The target is uL18, a protein of the large ribosomal subunit that associates with 5S ribosomal RNA. The site considered here is a stretch of β-sheet flanked by a polar loop and a short helix, and the binder is a nanobody. All structures and binding effects described are computed rather than measured, and may be mistaken.

Target sequence: MKVDRKTATHRRHQRIRRKIAGTPEQPRLAVYRSNRHIYAQVIDDVHQRTLVAASTLEAPLRSGEEGTATCEAATAVGRLVAERAKEKGITAVVFDRGGKLYHGRVKAVADAAREAGLDF

Starting nanobody sequence: QVQLVESGGGLVQAGGSLRLSCAASGFTDEILGMAWYRQAPGKEREWVAAINTGIGDTKYADSVKGRFTISRDNAKNTVYLQMNSLKPEDTAVYYCYVLSSGDYWGQGTQVTVSA

Predicted starting complex, target first:
């Protein structure tokens, strides 16, 4: 049986893979979604800070316990996060779809952010 | 196991204060936001307040602005709801909500405000 140090070394090598990373000059626009919510944030990975964020958490859910993240909601989130980024002087980002395919709600966020003036 | 444990509910006279807590544990994915909802008898569950866990930004329903404050302990993934100047209309079961890889709800804690 191999020593735990060999496992740790293997873990390091397996985990040293390129991730999409944001800088202060070109921060990362990351998108997350659940059945109820869409969440977008602009992140400086160098300083480990979220610079701006927008999400459907900012609006009341519909009546009851039901909530549905829709492409229309995703468009609104994309527009809002882009507007907030521009208010802080951020115009260029790198897009991080979070391992999701580039269509549907993720695409709607990205399209709206571009239409609102983010370059990526 | 993901767990959301609410506490701090109880009976209080109008004009009084309560502080609710919700401890979040067992999450393997990033917690993106935390919120409080409430449901009064015979009514639908309504949103009360939310906090973005990245930037700390907070939002409130109009009915509670200026009276309620949402906050969190970054180190413990615990969200609080400070409820001041309570009114009988605030009587409800208060539910903790967490957004992470999905939608997560607590069991609720009863708040009763007597006239």

Residues are numbered sequentially along each chain, not by an antibody scheme. In the starting model, the binder's Leu32, in CDR1, rests on target Tyr32 and Tyr39. CDR2 reaches target Tyr39, Thr50, Leu57 and Glu58, while CDR3 meets the target loop from Ser34 to His37 as well as Tyr39 and Leu57. Each variant is made from, and compared with, the best design so far, called the parent.

If tyrosine is put in place of Leu99, binding is predicted to be poorer. This CDR3 leucine lies against target His37, Tyr39 and Leu57, where a larger, more polar ring may be hard to accommodate. The variant cannot be placed reliably on the target, so its contacts are unknown, and leucine stays.

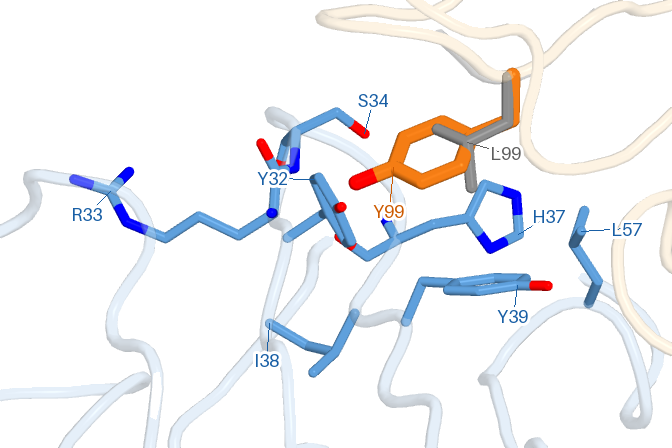
Tyrosine (orange) in place of Leu99 (gray), laid onto the parent's pose, with target residues including His37, Tyr39 and Leu57 in blue. Throughout, dashed lines are the polar contacts of just the one model drawn; the text counts only contacts that most of the models share.

With isoleucine in place of Ala50, the binder is predicted to underperform the parent. The alanine, in CDR2, touches target Leu57, and no dependable binding geometry emerges for its replacement. Both side chains are nonpolar, which suggests a shortage of room. The substitution is dropped.

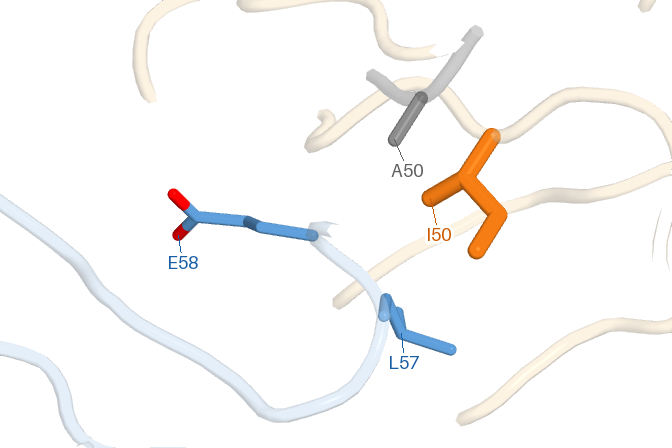
Isoleucine in place of Ala50, with target Leu57 and Glu58.

Glycine in place of Ser101 is expected to leave the stability of the complex about unchanged. Neither residue at this CDR3 position makes a lasting contact with the target. The binder's Leu99 loses touch with target Leu57, apparently at little cost, and the parent is retained.

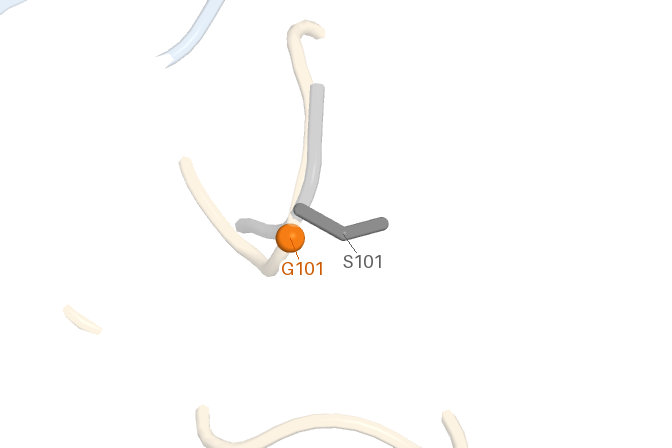
Glycine in place of Ser101, with no target residue near enough to be drawn.

With valine in place of Leu32, alanine in place of Gly54 and isoleucine in place of Ser101, predicted binding is impaired. In the parent, Leu32 lies on target Tyr32 and Tyr39 and makes a backbone hydrogen bond to the latter. Gly54 only grazes target Tyr39 and Thr50, and Ser101 has no regular partner. A shorter valine might reach the rings less well, but the variant's placement is uncertain and no single substitution can be blamed. The set is not adopted.

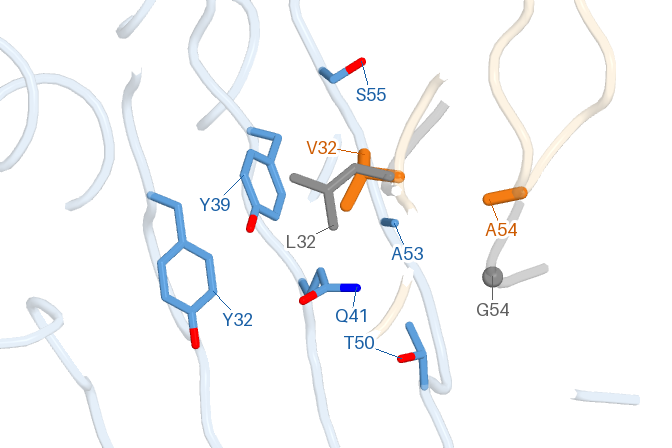
Valine in place of Leu32 and alanine in place of Gly54, with target residues including Tyr32, Tyr39 and Thr50.

For phenylalanine in place of Ser101, computed affinity is essentially unaltered. Unlike the serine, the phenylalanine leans on target Tyr32 and forms a backbone hydrogen bond with it. These added contacts bring no evident advantage, and serine remains.

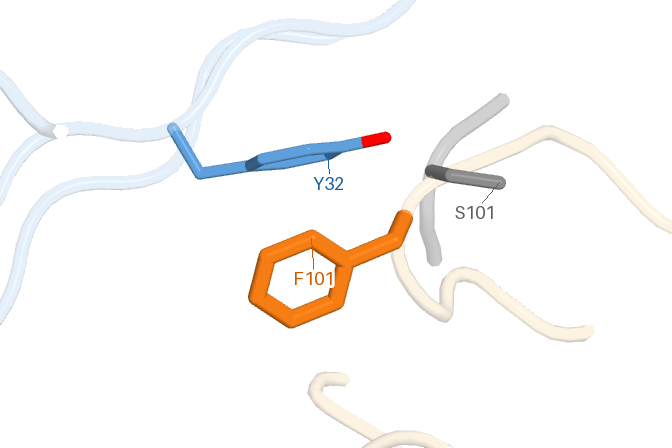
Phenylalanine in place of Ser101, with target Tyr32.

The variant with glycine in place of Ile55 is predicted to bind more weakly than the parent. The isoleucine, in CDR2, covers Thr50 on a target strand, whereas the glycine variant finds no well-defined position. Removing the side chain probably sacrifices nonpolar contact and loosens the loop, and the parent stands.

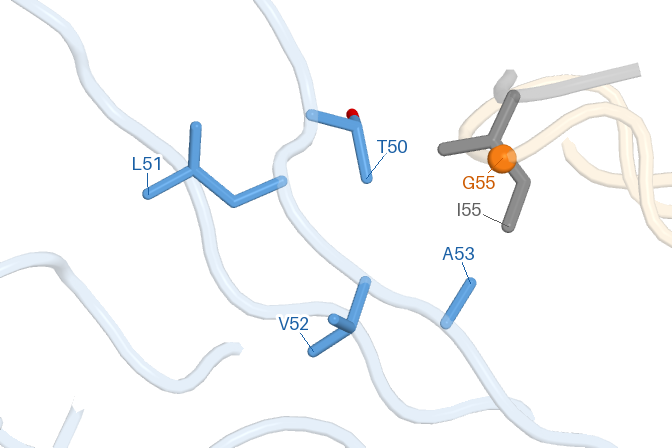
Glycine in place of Ile55, with target Thr50, Leu51, Val52 and Ala53.

If lysine is put in place of Ser101, binding is expected to be comparable. The lysine gains a backbone hydrogen bond to target Tyr32, while the binder's framework Trp47 loses its contact with target Pro60. Side chains of very different character thus seem interchangeable at position 101, and serine is kept.

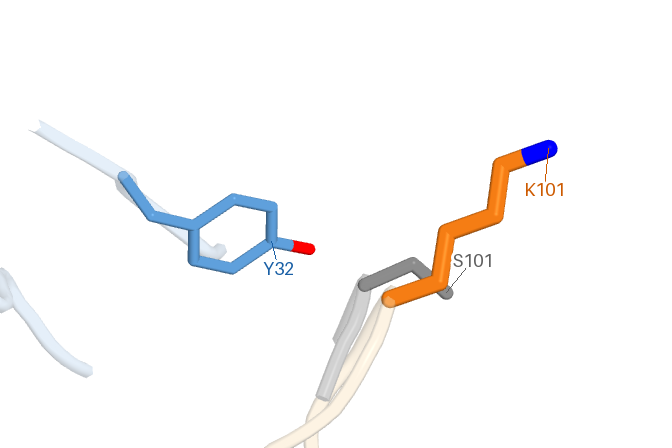
Lysine in place of Ser101, with target Tyr32.

With alanine in place of Gly54 as the sole substitution, the binder is predicted to outperform the parent. Where glycine only brushes target Tyr39 and Thr50, alanine settles against Thr50. In CDR3, the binder's Ser100, Ser101 and Gly102 also gain backbone hydrogen bonds to target Tyr32. The methyl group may fill a small gap and steady CDR2, a benefit hidden in the earlier triple variant. This design becomes the parent.

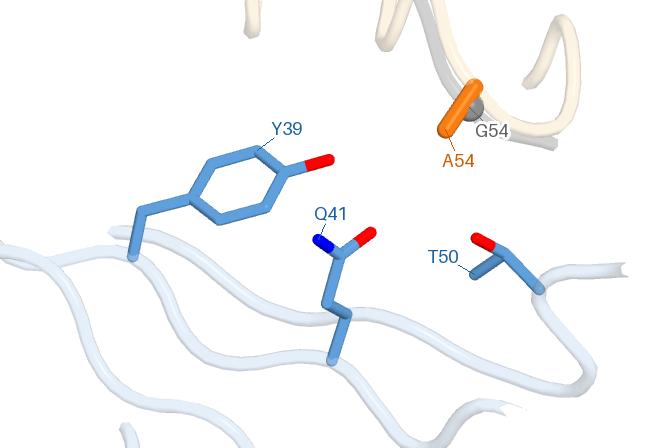
Alanine in place of Gly54, with target Tyr39, Gln41 and Thr50.

Glutamine in place of Asp103 is expected to destabilize the complex greatly. The aspartate, in CDR3, hydrogen-bonds to target Ser34 and to the backbone of Asn35 and Arg36, and also lies against Arg36. A short carboxylate suits a loop offering hydrogen-bond donors beside a positive charge. The longer, neutral glutamine probably cannot reproduce this fit, although the variant yields no trustworthy model of the interface. Aspartate stays.

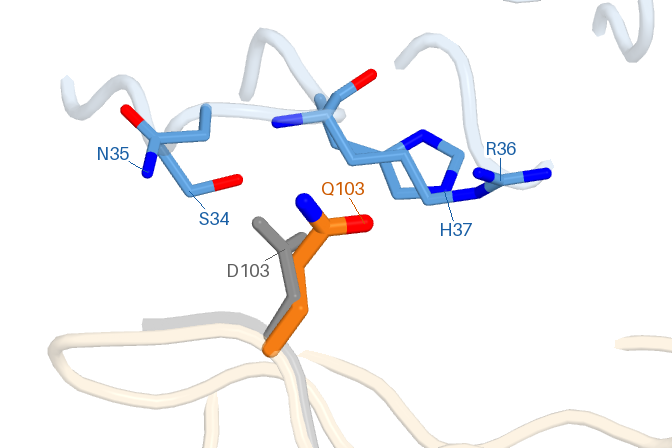
Glutamine in place of Asp103, laid onto the parent's pose, with target Ser34, Asn35, Arg36 and His37.

With leucine in place of Asn52, predicted binding is improved. The asparagine, in CDR2, touches target Tyr39 and hydrogen-bonds to it, whereas leucine lies against target Ala53, Leu57 and Glu58. Covering this largely nonpolar patch between strand and helix appears to be worth more than the lost hydrogen bond. Leu52 is carried forward.

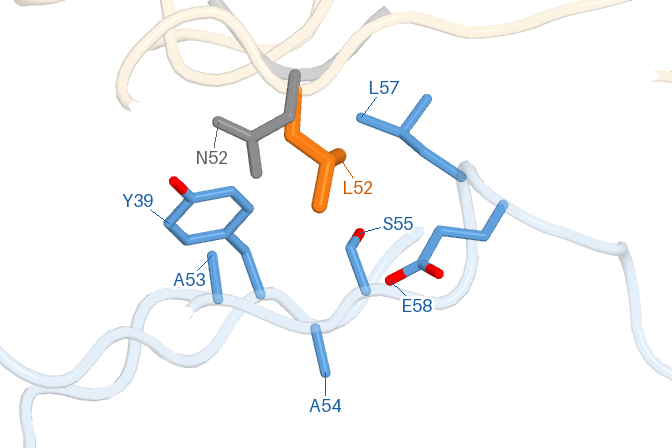
Leucine in place of Asn52, with target residues including Tyr39, Ala53, Leu57 and Glu58.

For tyrosine in place of Leu99, now in the updated parent, computed affinity is severely compromised. The tyrosine keeps the leucine's contacts with target His37, Tyr39 and Leu57, adds Tyr32 and Ser34, and hydrogen-bonds to the backbone of Tyr32 and Arg33. The binder's Leu32 also gains a backbone hydrogen bond to target Tyr39. These contacts do not explain the loss, though crowding or the cost of burying a hydroxyl might. Leucine is again retained.

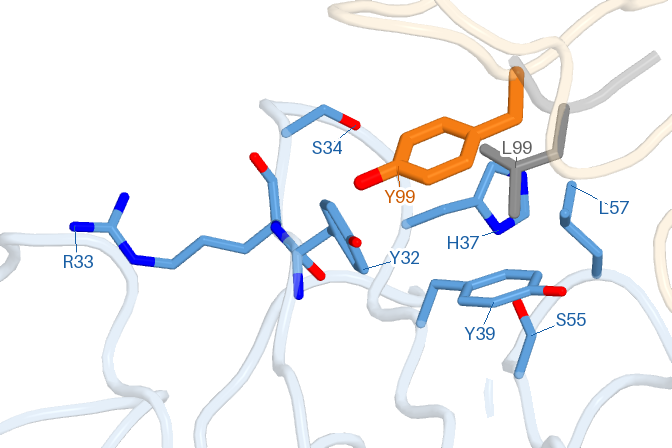
Tyrosine in place of Leu99, with target residues including Tyr32, Arg33, His37 and Tyr39.

The variant with valine in place of Thr53, valine in place of Ile55 and aspartate in place of Gly56 is expected to bind more strongly than the parent. Val55 keeps the isoleucine's contacts with target Thr50 and Ala53 and adds Val52. Binder positions 53 and 56 have no persistent target contact before or after, and the binder's Asp57 comes near the like charge of target Glu58. A better fit against the strand or a change in loop shape could account for the gain, but the contributions cannot be separated. All three substitutions pass into the parent.

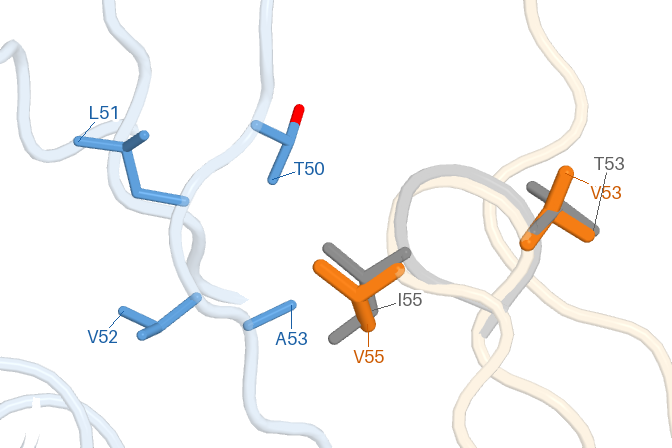
Valine in place of both Ile55 and Thr53, with target Thr50, Leu51, Val52 and Ala53.

If serine is put in place of Leu52, binding is predicted to be far poorer. The leucine here spans target Ala53, Ala54, Leu57 and Glu58, while serine offers only a hydrogen bond to target Tyr39, as asparagine did. Neither that bond nor the separation of binder Asp57 from target Glu58 seems to repay the lost packing. Leucine remains.

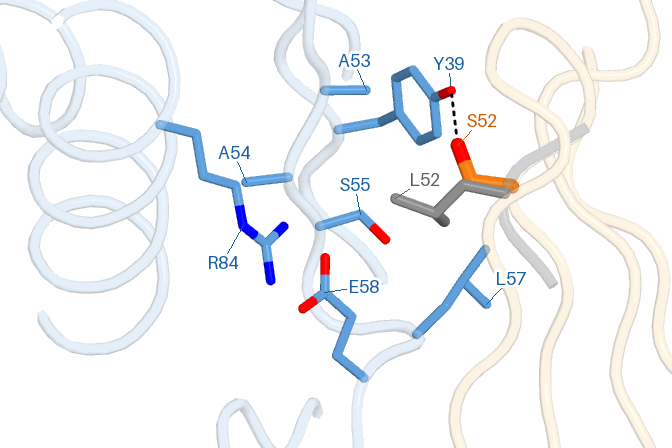
Serine in place of Leu52, with target residues including Tyr39, Ala53, Ala54, Leu57 and Glu58.

With methionine in place of Leu99, the binder is predicted to perform like the parent. Methionine preserves the contacts with target His37 and Tyr39 and extends to Tyr32 and Arg33. Target Tyr39 also gains a backbone hydrogen bond with binder Leu32 and a contact with binder Leu52. A flexible nonpolar chain seems acceptable where tyrosine is not, but the parent is unchanged.

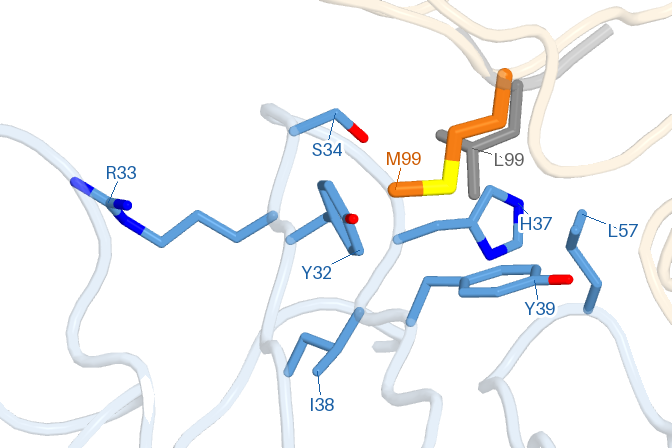
Methionine in place of Leu99, with target residues including Tyr32, Arg33, His37 and Tyr39.

Asparagine in place of Leu32, threonine in place of Leu52 and glutamate in place of Asp103 are together expected to destabilize the complex severely. The variant has no reliable bound arrangement. Polar residues replace the leucines that cover the target's two tyrosines and its patch around Leu57, and the acid facing target Ser34 to Arg36 grows by a methylene group. Any of these changes could contribute, and none is kept.

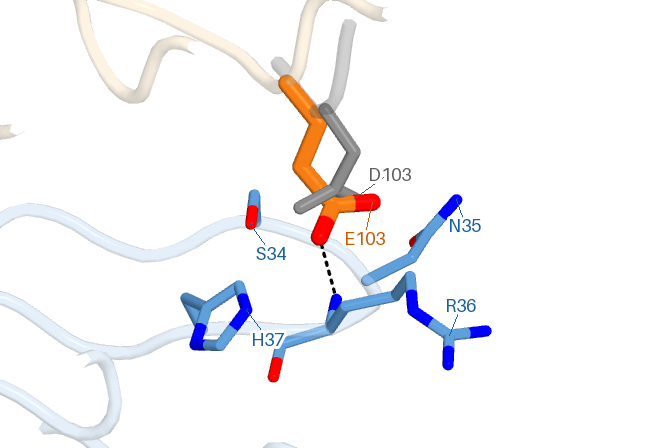
Glutamate in place of Asp103, with target Ser34, Asn35, Arg36 and His37.

With phenylalanine in place of Lys59, predicted binding is improved. The lysine, in CDR2, rests on target Glu58 but brings its positive charge close to target Arg84. Phenylalanine keeps the Glu58 contact without that charge. In addition, binder Leu52 gains contact with target Tyr39, and binder Asp57 no longer sits close to target Glu58. Relief of electrostatic repulsion is a plausible cause, and the substitution is kept.

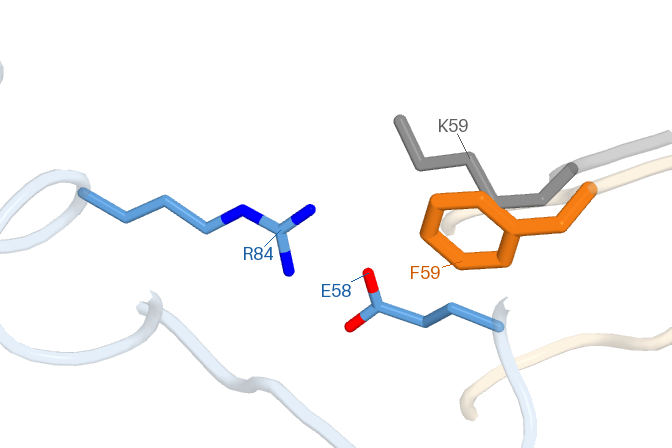
Phenylalanine in place of Lys59, with target Glu58 and Arg84.

This variant is the best design overall, differing from the start by Leu52, Val53, Ala54, Val55, Asp56 and Phe59, all in CDR2. It is predicted to bind far better than the starting nanobody, and its interface is modelled with confidence.

Final nanobody sequence: QVQLVESGGGLVQAGGSLRLSCAASGFTDEILGMAWYRQAPGKEREWVAAILVAVDDTFYADSVKGRFTISRDNAKNTVYLQMNSLKPEDTAVYYCYVLSSGDYWGQGTQVTVSA

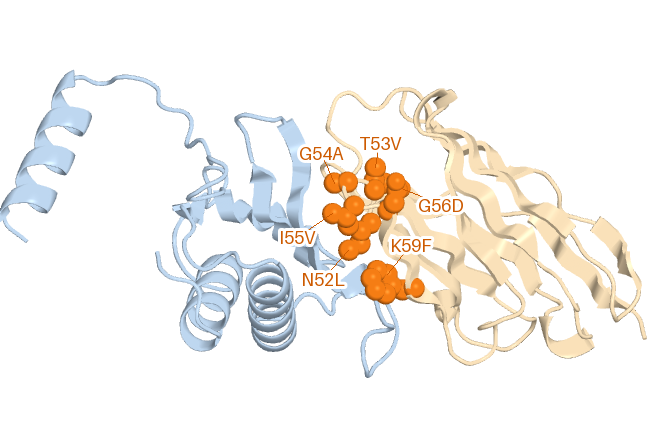
The final complex, with the target in pale blue, the binder in pale orange and the side chains that differ from the start as orange spheres.

The predictions favor a binder that covers the target's sheet and helix with closely fitted nonpolar side chains. In CDR2 this means alanine at 50 against target Leu57, leucine at 52 across the patch from target Ala53 to Glu58, alanine at 54 and a branched residue such as valine at 55 over target Thr50, and an uncharged phenylalanine at 59 against target Glu58. In CDR3 they favor aspartate at 103 for the target's polar loop and leucine or methionine at 99 beside target His37, while position 101 is tolerant. The binder's Leu32, Tyr37, Trp47, Tyr97 and Trp105 complete the modelled interface, though none is varied on its own. The predictions argue against isoleucine at 50, small polar residues at 52, glycine at 54 or 55, a positive charge near target Arg84, tyrosine at 99 and glutamine at 103.